# Substitutions at the interface between an antibody Fv and a YlbF family regulator

The target is a YlbF family regulator from a candidate division WWE3 bacterium, and the sequence used may be one domain of the protein. The site is a helical surface rich in charged and polar side chains, with a few hydrophobic ones among them.

Target sequence: MTASLTAKQIKEKIQSYQAELEELTQKYNELVKKGGGGRVIHEDAASEYKFFKRKVLEGRIKLTEEIIDEYQNLLEN

Starting Fv: VH: EVQLVESGGGLVQPGGSLRLSCAASGFTVGKYAMHWVRQAPGKGLEWVAGISADGSDTYYADSVKGRFTISADTSKNTAYLQMNSLRAEDTAVYYCARDKRQSFNLFAYWGQGTLVTVSS VL: DIQMTQSPSSLSASVGDRVTITCRASQDIEDKLAWYQQKPGKAPKLLISWAESLASGVPSRFSGSGSGTDFTLTISSLQPEDFATYYCQQWYSYPLTFGQGTKVEIK

Structure prediction before any mutation:
Amino acid sequence: MTASLTAKQIKEKIQSYQAELEELTQKYNELVKKGGGGRVIHEDAASEYKFFKRKVLEGRIKLTEEIIDEYQNLLEN
Amino acid sequence: EVQLVESGGGLVQPGGSLRLSCAASGFTVGKYAMHWVRQAPGKGLEWVAGISADGSDTYYADSVKGRFTISADTSKNTAYLQMNSLRAEDTAVYYCARDKRQSFNLFAYWGQGTLVTVSS
Amino acid sequence: DIQMTQSPSSLSASVGDRVTITCRASQDIEDKLAWYQQKPGKAPKLLISWAESLASGVPSRFSGSGSGTDFTLTISSLQPEDFATYYCQQWYSYPLTFGQGTKVEIK
């Protein structure tokens, strides 16, 4: 299916995922702001919730970056 | 394309001051955390200072705390390092670096460096 | 402050060799570790983020592993362009800190 995409369609996909990456990164920034490099202390339920939420965001960010890389490789081929 | 260009390095006597500039292009200063990293001749890398994307937080290595000030001017798309009370051990190449994303403190983009020599 | 200790401080190797560099953190930093390559007279270049994720454009012969306190950078088959100094860096907490560096030289 991806082999039938035009360069324009691939660029549009990249732009869409880049926008999602920016949004995810901003959410991550707000979560770790003043927390010292992303550290979360597991002392209560709020701290455990922030740790879990941070890990979910980290996973989504990594996946979104992989998808962008994959579409960029299609432009080179 | 992202580019960072440092300027303002030079020779200064101990106790003197210098202001380093990091002119940015290809992105907006104020959307990314900015950092200064230095390297003394023949030595390793040392993080010096960082400023958050919105400018609300600044951070310093203990070796420069109280003497150096990091800032950003979004209207000029430029970050700065004001260095006061300079010492011989501040002699280094100073690199400006941009965070990979807005908060990860991964140095994905670096300038060419500017040399600061503190000597009598 | 989190201290980052690299070993070895230098090594000599031949083209085609497998090279392993280690980095130890003084406390648990999860996977918040990056690796950089620096050639003489040049700024450092980001190789690996999140302990294991290759940066864009970095050859697949580079790999990272580890979590917690012990991390490894591996070059599976050393190439002439890989002779450089390598640094690890933690981004878990301020102050941000680098290892002392590992110089990889041609034998």
């Amino acid at each position: 299916m991806t082999a039938s995409l035009t360069a324009k369609q691939i660029k549009e996909k990249i732009q869409s995922y880049q926008a999602e990456l920016e949004e995810l990164t901003q959410k991550y920034n707000e979560l770790v702001k003043k927390g010292g490099g992303g550290r979360v202390i597991h002392e209560d339920a709020a701290s455990e919730y922030k740790f879990f939420k941070r890990k979910v965001l980290e996973g989504r960010i990594k996946l979104t970056e992989e998808i962008i890389d994959e579409y960029q490789n299609l432009l080179e081929n | 394309e992202v580019q960072l260009v440092e300027s303002g390095g030079g020779l200064v006597q101990p106790g003197g001051s210098l202001r380093l500039s990091c002119a940015a292009s290809g992105f907006t200063v104020g959307k990314y955390a900015m950092h200064w990293v230095r390297q003394a001749p023949g030595k390793g890398l040392e993080w010096v200072a960082g400023i958050s994307a919105d400018g609300s937080d600044t951070y310093y290595a203990d070796s420069v705390k109280g003497r150096f000030t990091i800032s950003a001017d979004t209207s000029k798309n430029t970050a700065y390092l004001q260095m006061n009370s300079l010492r011989a051990e501040d002699t280094a190449v100073y690199y400006c670096a941009r965070d990979k994303r807005q908060s990860f403190n991964l140095f994905a983009y670096w300038g060419q460096g500017t040399l600061v020599t503190v000597s009598s | 402050d989190i201290q980052m200790t690299q070993s070895p401080s230098s090594l000599s190797a031949s083209v085609g060799d497998r090279v392993t560099i280690t980095c130890r953190a003084s406390q648990d930093i999860e996977d918040k570790l990056a690796w950089y390559q620096q050639k003489p007279g040049k700024a450092p270049k980001l190789l690996i983020s999140w302990a294991e994720s290759l940066a864009s454009g970095v050859p697949s012969r580079f790999s990272g592993s580890g979590s917690g306190t012990d991390f490894t950078l591996t070059i599976s088959s050393l190439q002439p362009e890989d002779f450089a100094t390598y640094y690890c860096q933690q981004w878990y907490s301020y102050p941000l800190t680098f290892g002392q560096g590992t110089k990889v030289e041609i034998k």

Every structure and binding effect described here is predicted by computation, not measured. Numbering is sequential along each chain. Antibody residues carry the prefix VH or VL, and unprefixed residues belong to the target. Each mutant is built on and compared with the baseline, the best design up to that point.

## CDR-H3 and the flanking loops

Mutant 1 is VH R101→N. The original CDR-H3 arginine lies against L21, T25 and E65 and forms a salt bridge with E65. The substitution is predicted to be helpful and enters the baseline. Asparagine keeps the L21 contact and hydrogen-bonds to T25 and E65, while VL W50 gains a hydrogen bond to E65 and VL S56 reaches D69 and N73. The shorter side chain may let CDR-L2 settle closer.

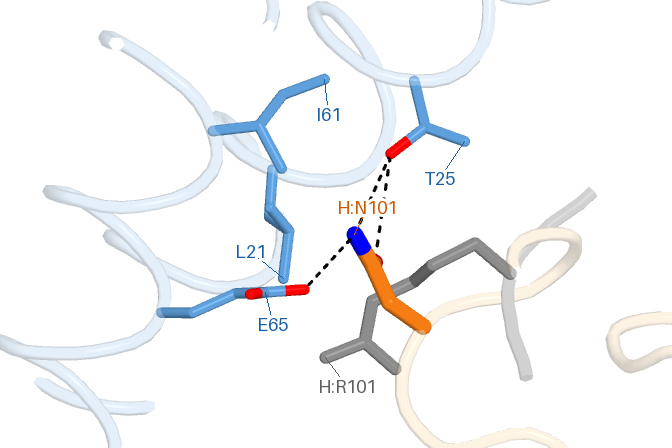
VH R101→N is shown with the old side chain in gray, the new one in orange and target residues L21, T25, I61 and E65 in blue. Each close-up shows one of several predicted models, with close polar atoms joined by dashes; a bond that most other predictions lack is treated as absent in the text.

Mutant 2, VH N101→F/VL K32→H/VL S56→Y, replaces that asparagine, a lysine paired with E58, and the serine beside D69 and N73. It underperforms in silico. The Fv shifts, phenylalanine contacts only E65, and VL W50 loses its hydrogen bond. Histidine bonds to E58 and tyrosine to N73 and E76, which apparently does not offset the lost polar interactions.

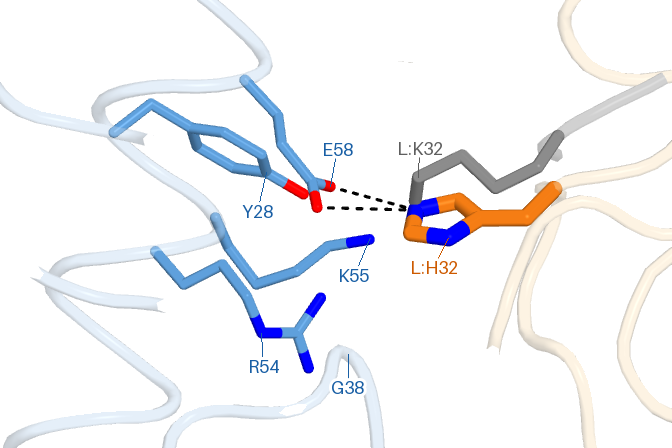
VL K32→H is shown with target Y28, G38, R54, K55 and E58.

In mutant 3, VH N101→Q/VH S103→Q/VL W50→F, the asparagine changes along with a serine bonded to N29 and a tryptophan contacting E58, K62 and E65. The calculation disfavors the combination. VH Q101 still bonds to E65 but not T25, VH Q103 only grazes N29, and VL F50 keeps its packing without the E65 bond. These missing hydrogen bonds are a plausible cause.

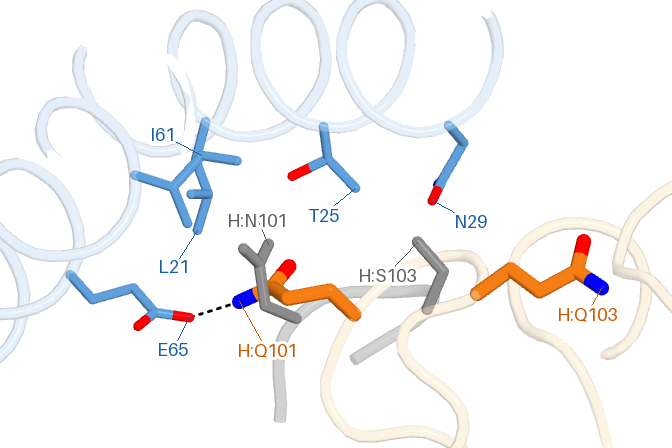
VH N101→Q/VH S103→Q is shown with target L21, T25, N29, I61 and E65.

Mutant 4 is VH A53→L/VL D31→N/VL Y92→R. The alanine has no stable contact, the aspartate pairs with K62 but lies near E58, and the tyrosine brushes G37 through V40. This mutant is predicted to bind better and becomes the baseline. The new residues make little contact, and VL R92 even approaches the like-charged R54. However, VH D54 and VH S56 now engage K33, and VL E52 rests against K62. Relief of repulsion from E58 may contribute, although no substitution can be credited alone.

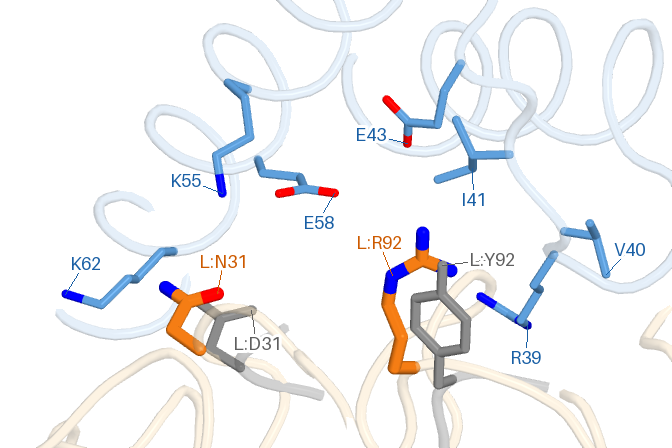
VL Y92→R/VL D31→N is shown with target R39, V40, I41, E43, K55, E58 and K62.

## CDR-L1, CDR-L2 and the charged helix

Mutant 5 is VH D54→E/VL E30→R/VL L54→F/VL S56→V. The aspartate pairs with K33 and the glutamate with R54 and K55, while the leucine skims D69 and the serine contacts D69 and N73. It is predicted to bind far worse. No reliable complex emerges, so new contacts cannot be assigned. One suspect is the arginine, which would put positive charge beside two basic residues.

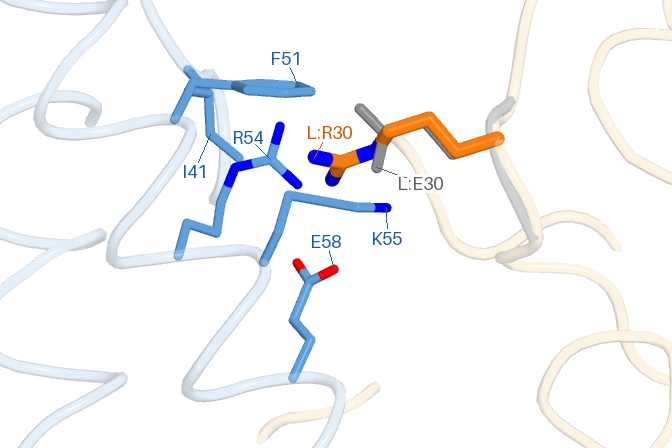
VL E30→R is superimposed on the earlier pose, with target I41, F51, R54, K55 and E58.

Mutant 6, VH N105→W/VL K32→H/VL W50→D, alters a marginal R39 contact, the E58 salt bridge and the tryptophan spanning E58, K62 and E65. It is strongly disfavored by the calculation, and the Fv cannot be placed with confidence. Exchanging a broad ring for a carboxylate near two glutamates is probably costly, though the other substitutions may also matter.

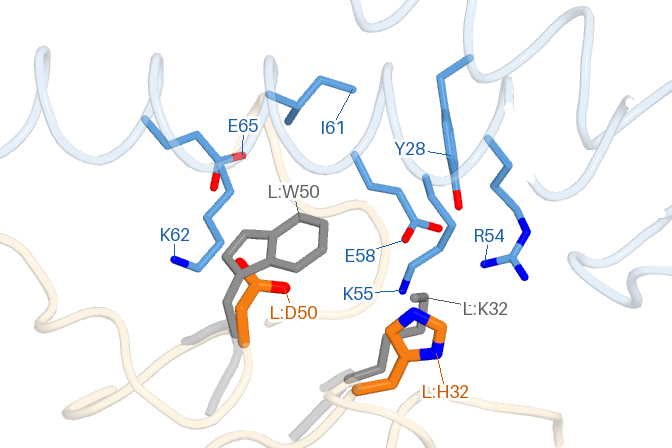
VL K32→H/VL W50→D is superimposed on the earlier pose, with target Y28, R54, K55, E58, I61, K62 and E65.

Mutant 7, VL E52→D, shortens a side chain that both lies against K62 and pairs with its charge. The change is predicted to be harmless but brings no gain, so the baseline stands. Aspartate keeps the salt bridge while sitting near E66, suggesting that charge matters more here than length.

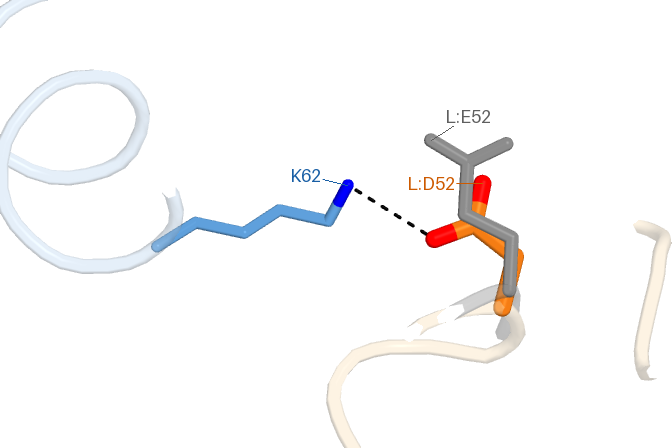
VL E52→D is shown with target K62.

Mutant 8 is VH D54→S/VH D57→K/VL E30→W/VL R92→L. The first aspartate pairs with K33 and the second grazes it, the glutamate bridges R54 and K55, and the arginine lies near R54. The mutant greatly underperforms in silico. In a shifted pose, tryptophan lies against V32, G37, G38 and R54, and the other three lack steady contacts. The added packing seems a poor trade for the lost salt bridges and the lost bond from VL W50 to E65.

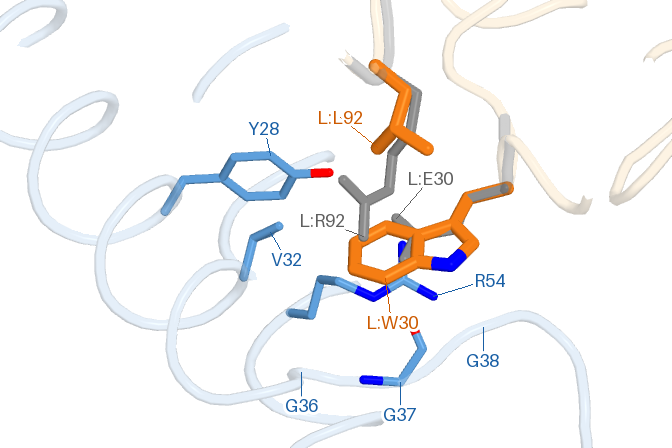
VL E30→W/VL R92→L is shown with the old binder superimposed on the new pose, beside target Y28, V32, G36, G37, G38 and R54.

## The surface around Y28, E65 and D69

Mutant 9 is VH A33→G/VH K100→R/VH S103→A/VL E52→D. In the baseline, the alanine has no steady contact, the lysine pairs with D69, the serine touches Y28 and has a backbone hydrogen bond with R39, and the glutamate pairs with K62. The calculation favors this set, and all four substitutions are carried forward. VH R100 bridges both E65 and D69, and VH A103 fits against T25 and Y28, although the CDR-H2 bonds to K33 disappear. The two CDR-H3 changes are plausible contributors, given that VL E52→D alone is neutral, but neither is tested separately.

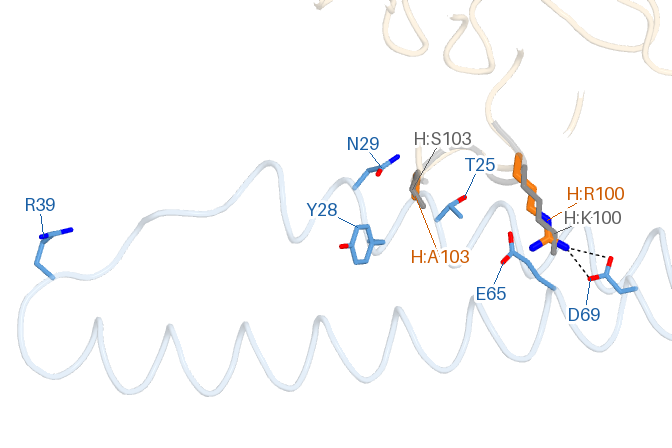
VH S103→A/VH K100→R is shown with target T25, Y28, N29, R39, E65 and D69.

Mutant 10 is VH L53→F/VH F104→Y/VL S53→A/VL L54→G. The phenylalanine sits against Y28 and I61, the serine bonds to E66, and the two leucines brush N29 and D69, respectively. The combination is predicted to be very harmful. Tyrosine engages E65 instead of Y28 and I61, and alanine touches E66 without bonding to it. The added hydroxyl may draw the ring out of its hydrophobic seat.

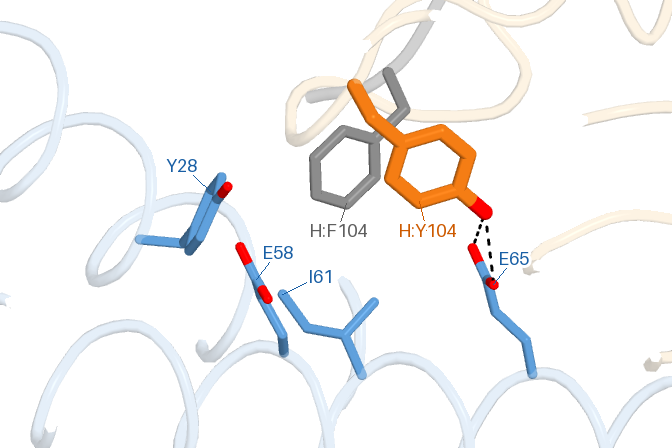
VH F104→Y is shown with target Y28, E58, I61 and E65.

Mutant 11, VH R100→P/VH A103→V/VL S56→R, changes the arginine bridging E65 and D69, the alanine against T25 and Y28, and the serine now contacting D69 and Q72. Much worse binding is predicted. The pose moves, with valine keeping the alanine's partners and VL R56 pairing with D69. Proline forms no salt bridges, and hydrogen bonds to N29 and E65 vanish elsewhere, losses that probably outweigh the gains.

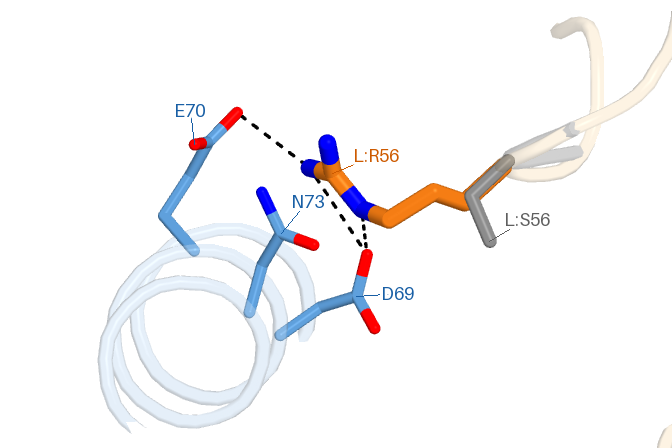
VL S56→R is shown with the old binder superimposed on the new pose, beside target D69, E70 and N73.

## The rim and center of the interface

Mutant 12, VH Y32→V, replaces a CDR-H1 tyrosine that only just reaches E22. It is disfavored by the calculation. Valine makes no steady contact, and so small a difference in contacts does not explain the result.

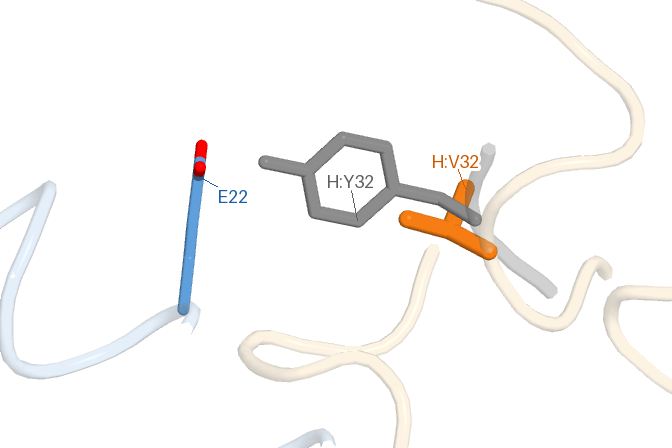
VH Y32→V is shown with target E22.

Mutant 13, VL S56→F, changes only the serine that touches D69 and bonds to Q72. It is predicted to bind worse. The ring lies across Q72, N73 and E76 but gives up both original interactions, suggesting that a small polar residue suits this edge better.

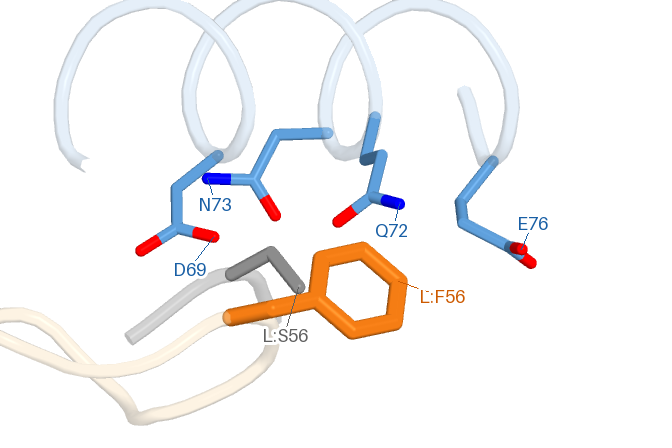
VL S56→F is shown with target D69, Q72, N73 and E76.

Mutant 14, VL W50→L, removes the indole that covers E58 and K62 and bonds to E65. In silico it underperforms by a wide margin, yielding no dependable pose. Leucine presumably lacks both the flat surface and the hydrogen-bond donor that this position uses.

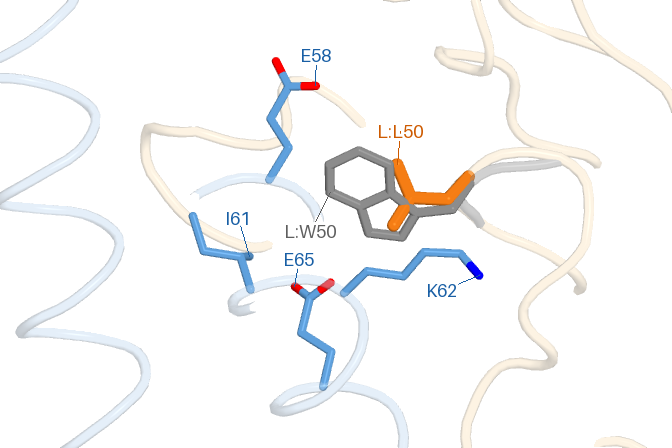
VL W50→L is superimposed on the earlier pose, with target E58, I61, K62 and E65.

Mutant 15, VH R100→P, changes only the arginine paired with E65 and D69. The calculation strongly disfavors it. Proline has no stable target contact, and VL S56 loses its bond to Q72. The missing charge is a likely cause, although proline may also distort the loop.

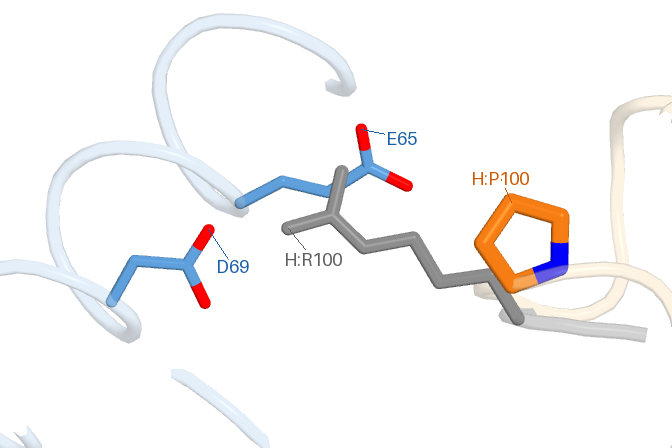
VH R100→P is shown with target E65 and D69.

Mutant 16, VH T28→P/VH S56→D/VH F107→L, involves three residues without steady target contacts. It is predicted to be neutral and is not retained. The replacements do not engage the target either, which probably explains the tolerance.

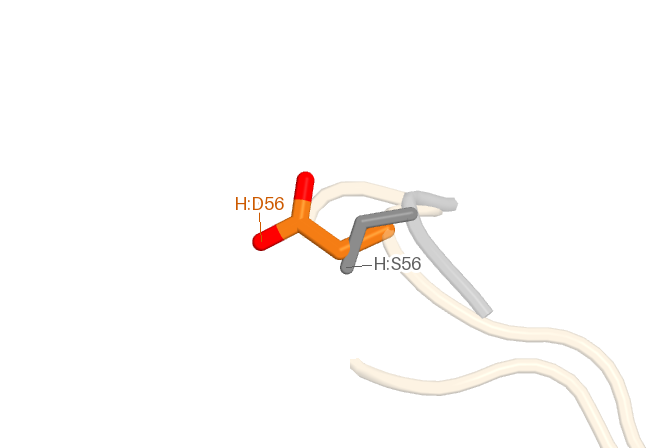
VH S56→D is shown with no target residue near enough to draw.

Mutant 17 is VH R100→N/VH F104→L/VL S53→R/VL S56→A. The arginine contacts E65 and D69, the phenylalanine Y28 and I61, the first serine E66, and the second D69 and Q72. The mutant is predicted to bind far worse. Asparagine keeps only a hydrogen bond to E65, leucine makes glancing contacts, and alanine loses Q72. VL R53 takes over the salt bridges to E65 and D69, but apparently cannot compensate for the reduced CDR-H3 contacts.

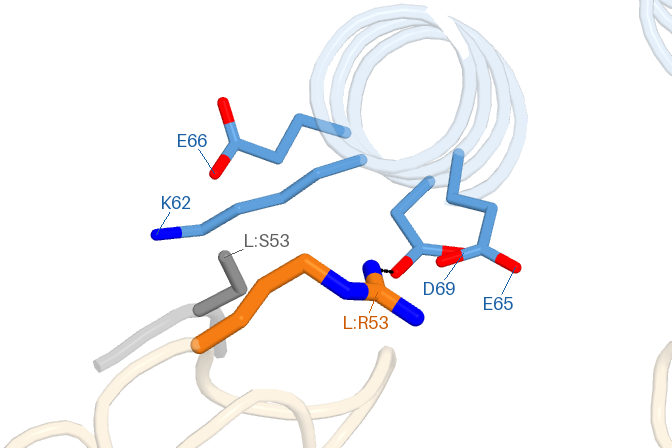
VL S53→R is shown with target K62, E65, E66 and D69.

## The interface as a whole

Mutant 9 is the best design overall. It has a confidently modelled interface and is predicted to bind far better than the starting Fv. Its accumulated substitutions are VH A33→G/VH A53→L/VH K100→R/VH R101→N/VH S103→A and VL D31→N/VL E52→D/VL Y92→R.

Final Fv: VH: EVQLVESGGGLVQPGGSLRLSCAASGFTVGKYGMHWVRQAPGKGLEWVAGISLDGSDTYYADSVKGRFTISADTSKNTAYLQMNSLRAEDTAVYYCARDRNQAFNLFAYWGQGTLVTVSS VL: DIQMTQSPSSLSASVGDRVTITCRASQDIENKLAWYQQKPGKAPKLLISWADSLASGVPSRFSGSGSGTDFTLTISSLQPEDFATYYCQQWRSYPLTFGQGTKVEIK

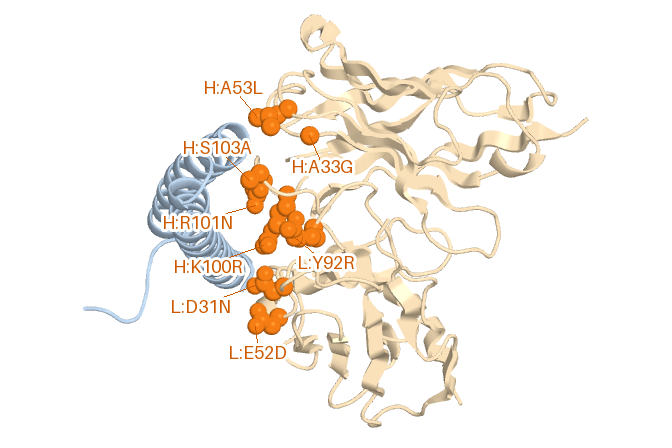
The final complex is shown with the target in pale blue, the Fv in pale orange and the side chains that differ from the start as orange spheres.

The predictions favor a binder that meets the acidic E65 and D69 with arginine at VH 100 and covers E58 and K62 with tryptophan at VL 50. They also favor asparagine at VH 101, bonded to E65, and a small polar side chain at VL 56. Single substitutions support each of these choices, as well as keeping VH Y32.

Less directly, the combined mutants point to a small residue at VH 103, phenylalanine at VH 104 against Y28 and I61, and serine at VL 53 facing E66. The favored designs also match charges, with VL E30 opposite R54 and K55, VL K32 opposite E58, and either acidic residue at VL 52 opposite K62. The predictions argue against proline at VH 100, a smaller side chain at VL 50, a bulky ring at VL 56, and combinations that reverse a matched charge or trade salt bridges and hydrogen bonds for hydrophobic bulk.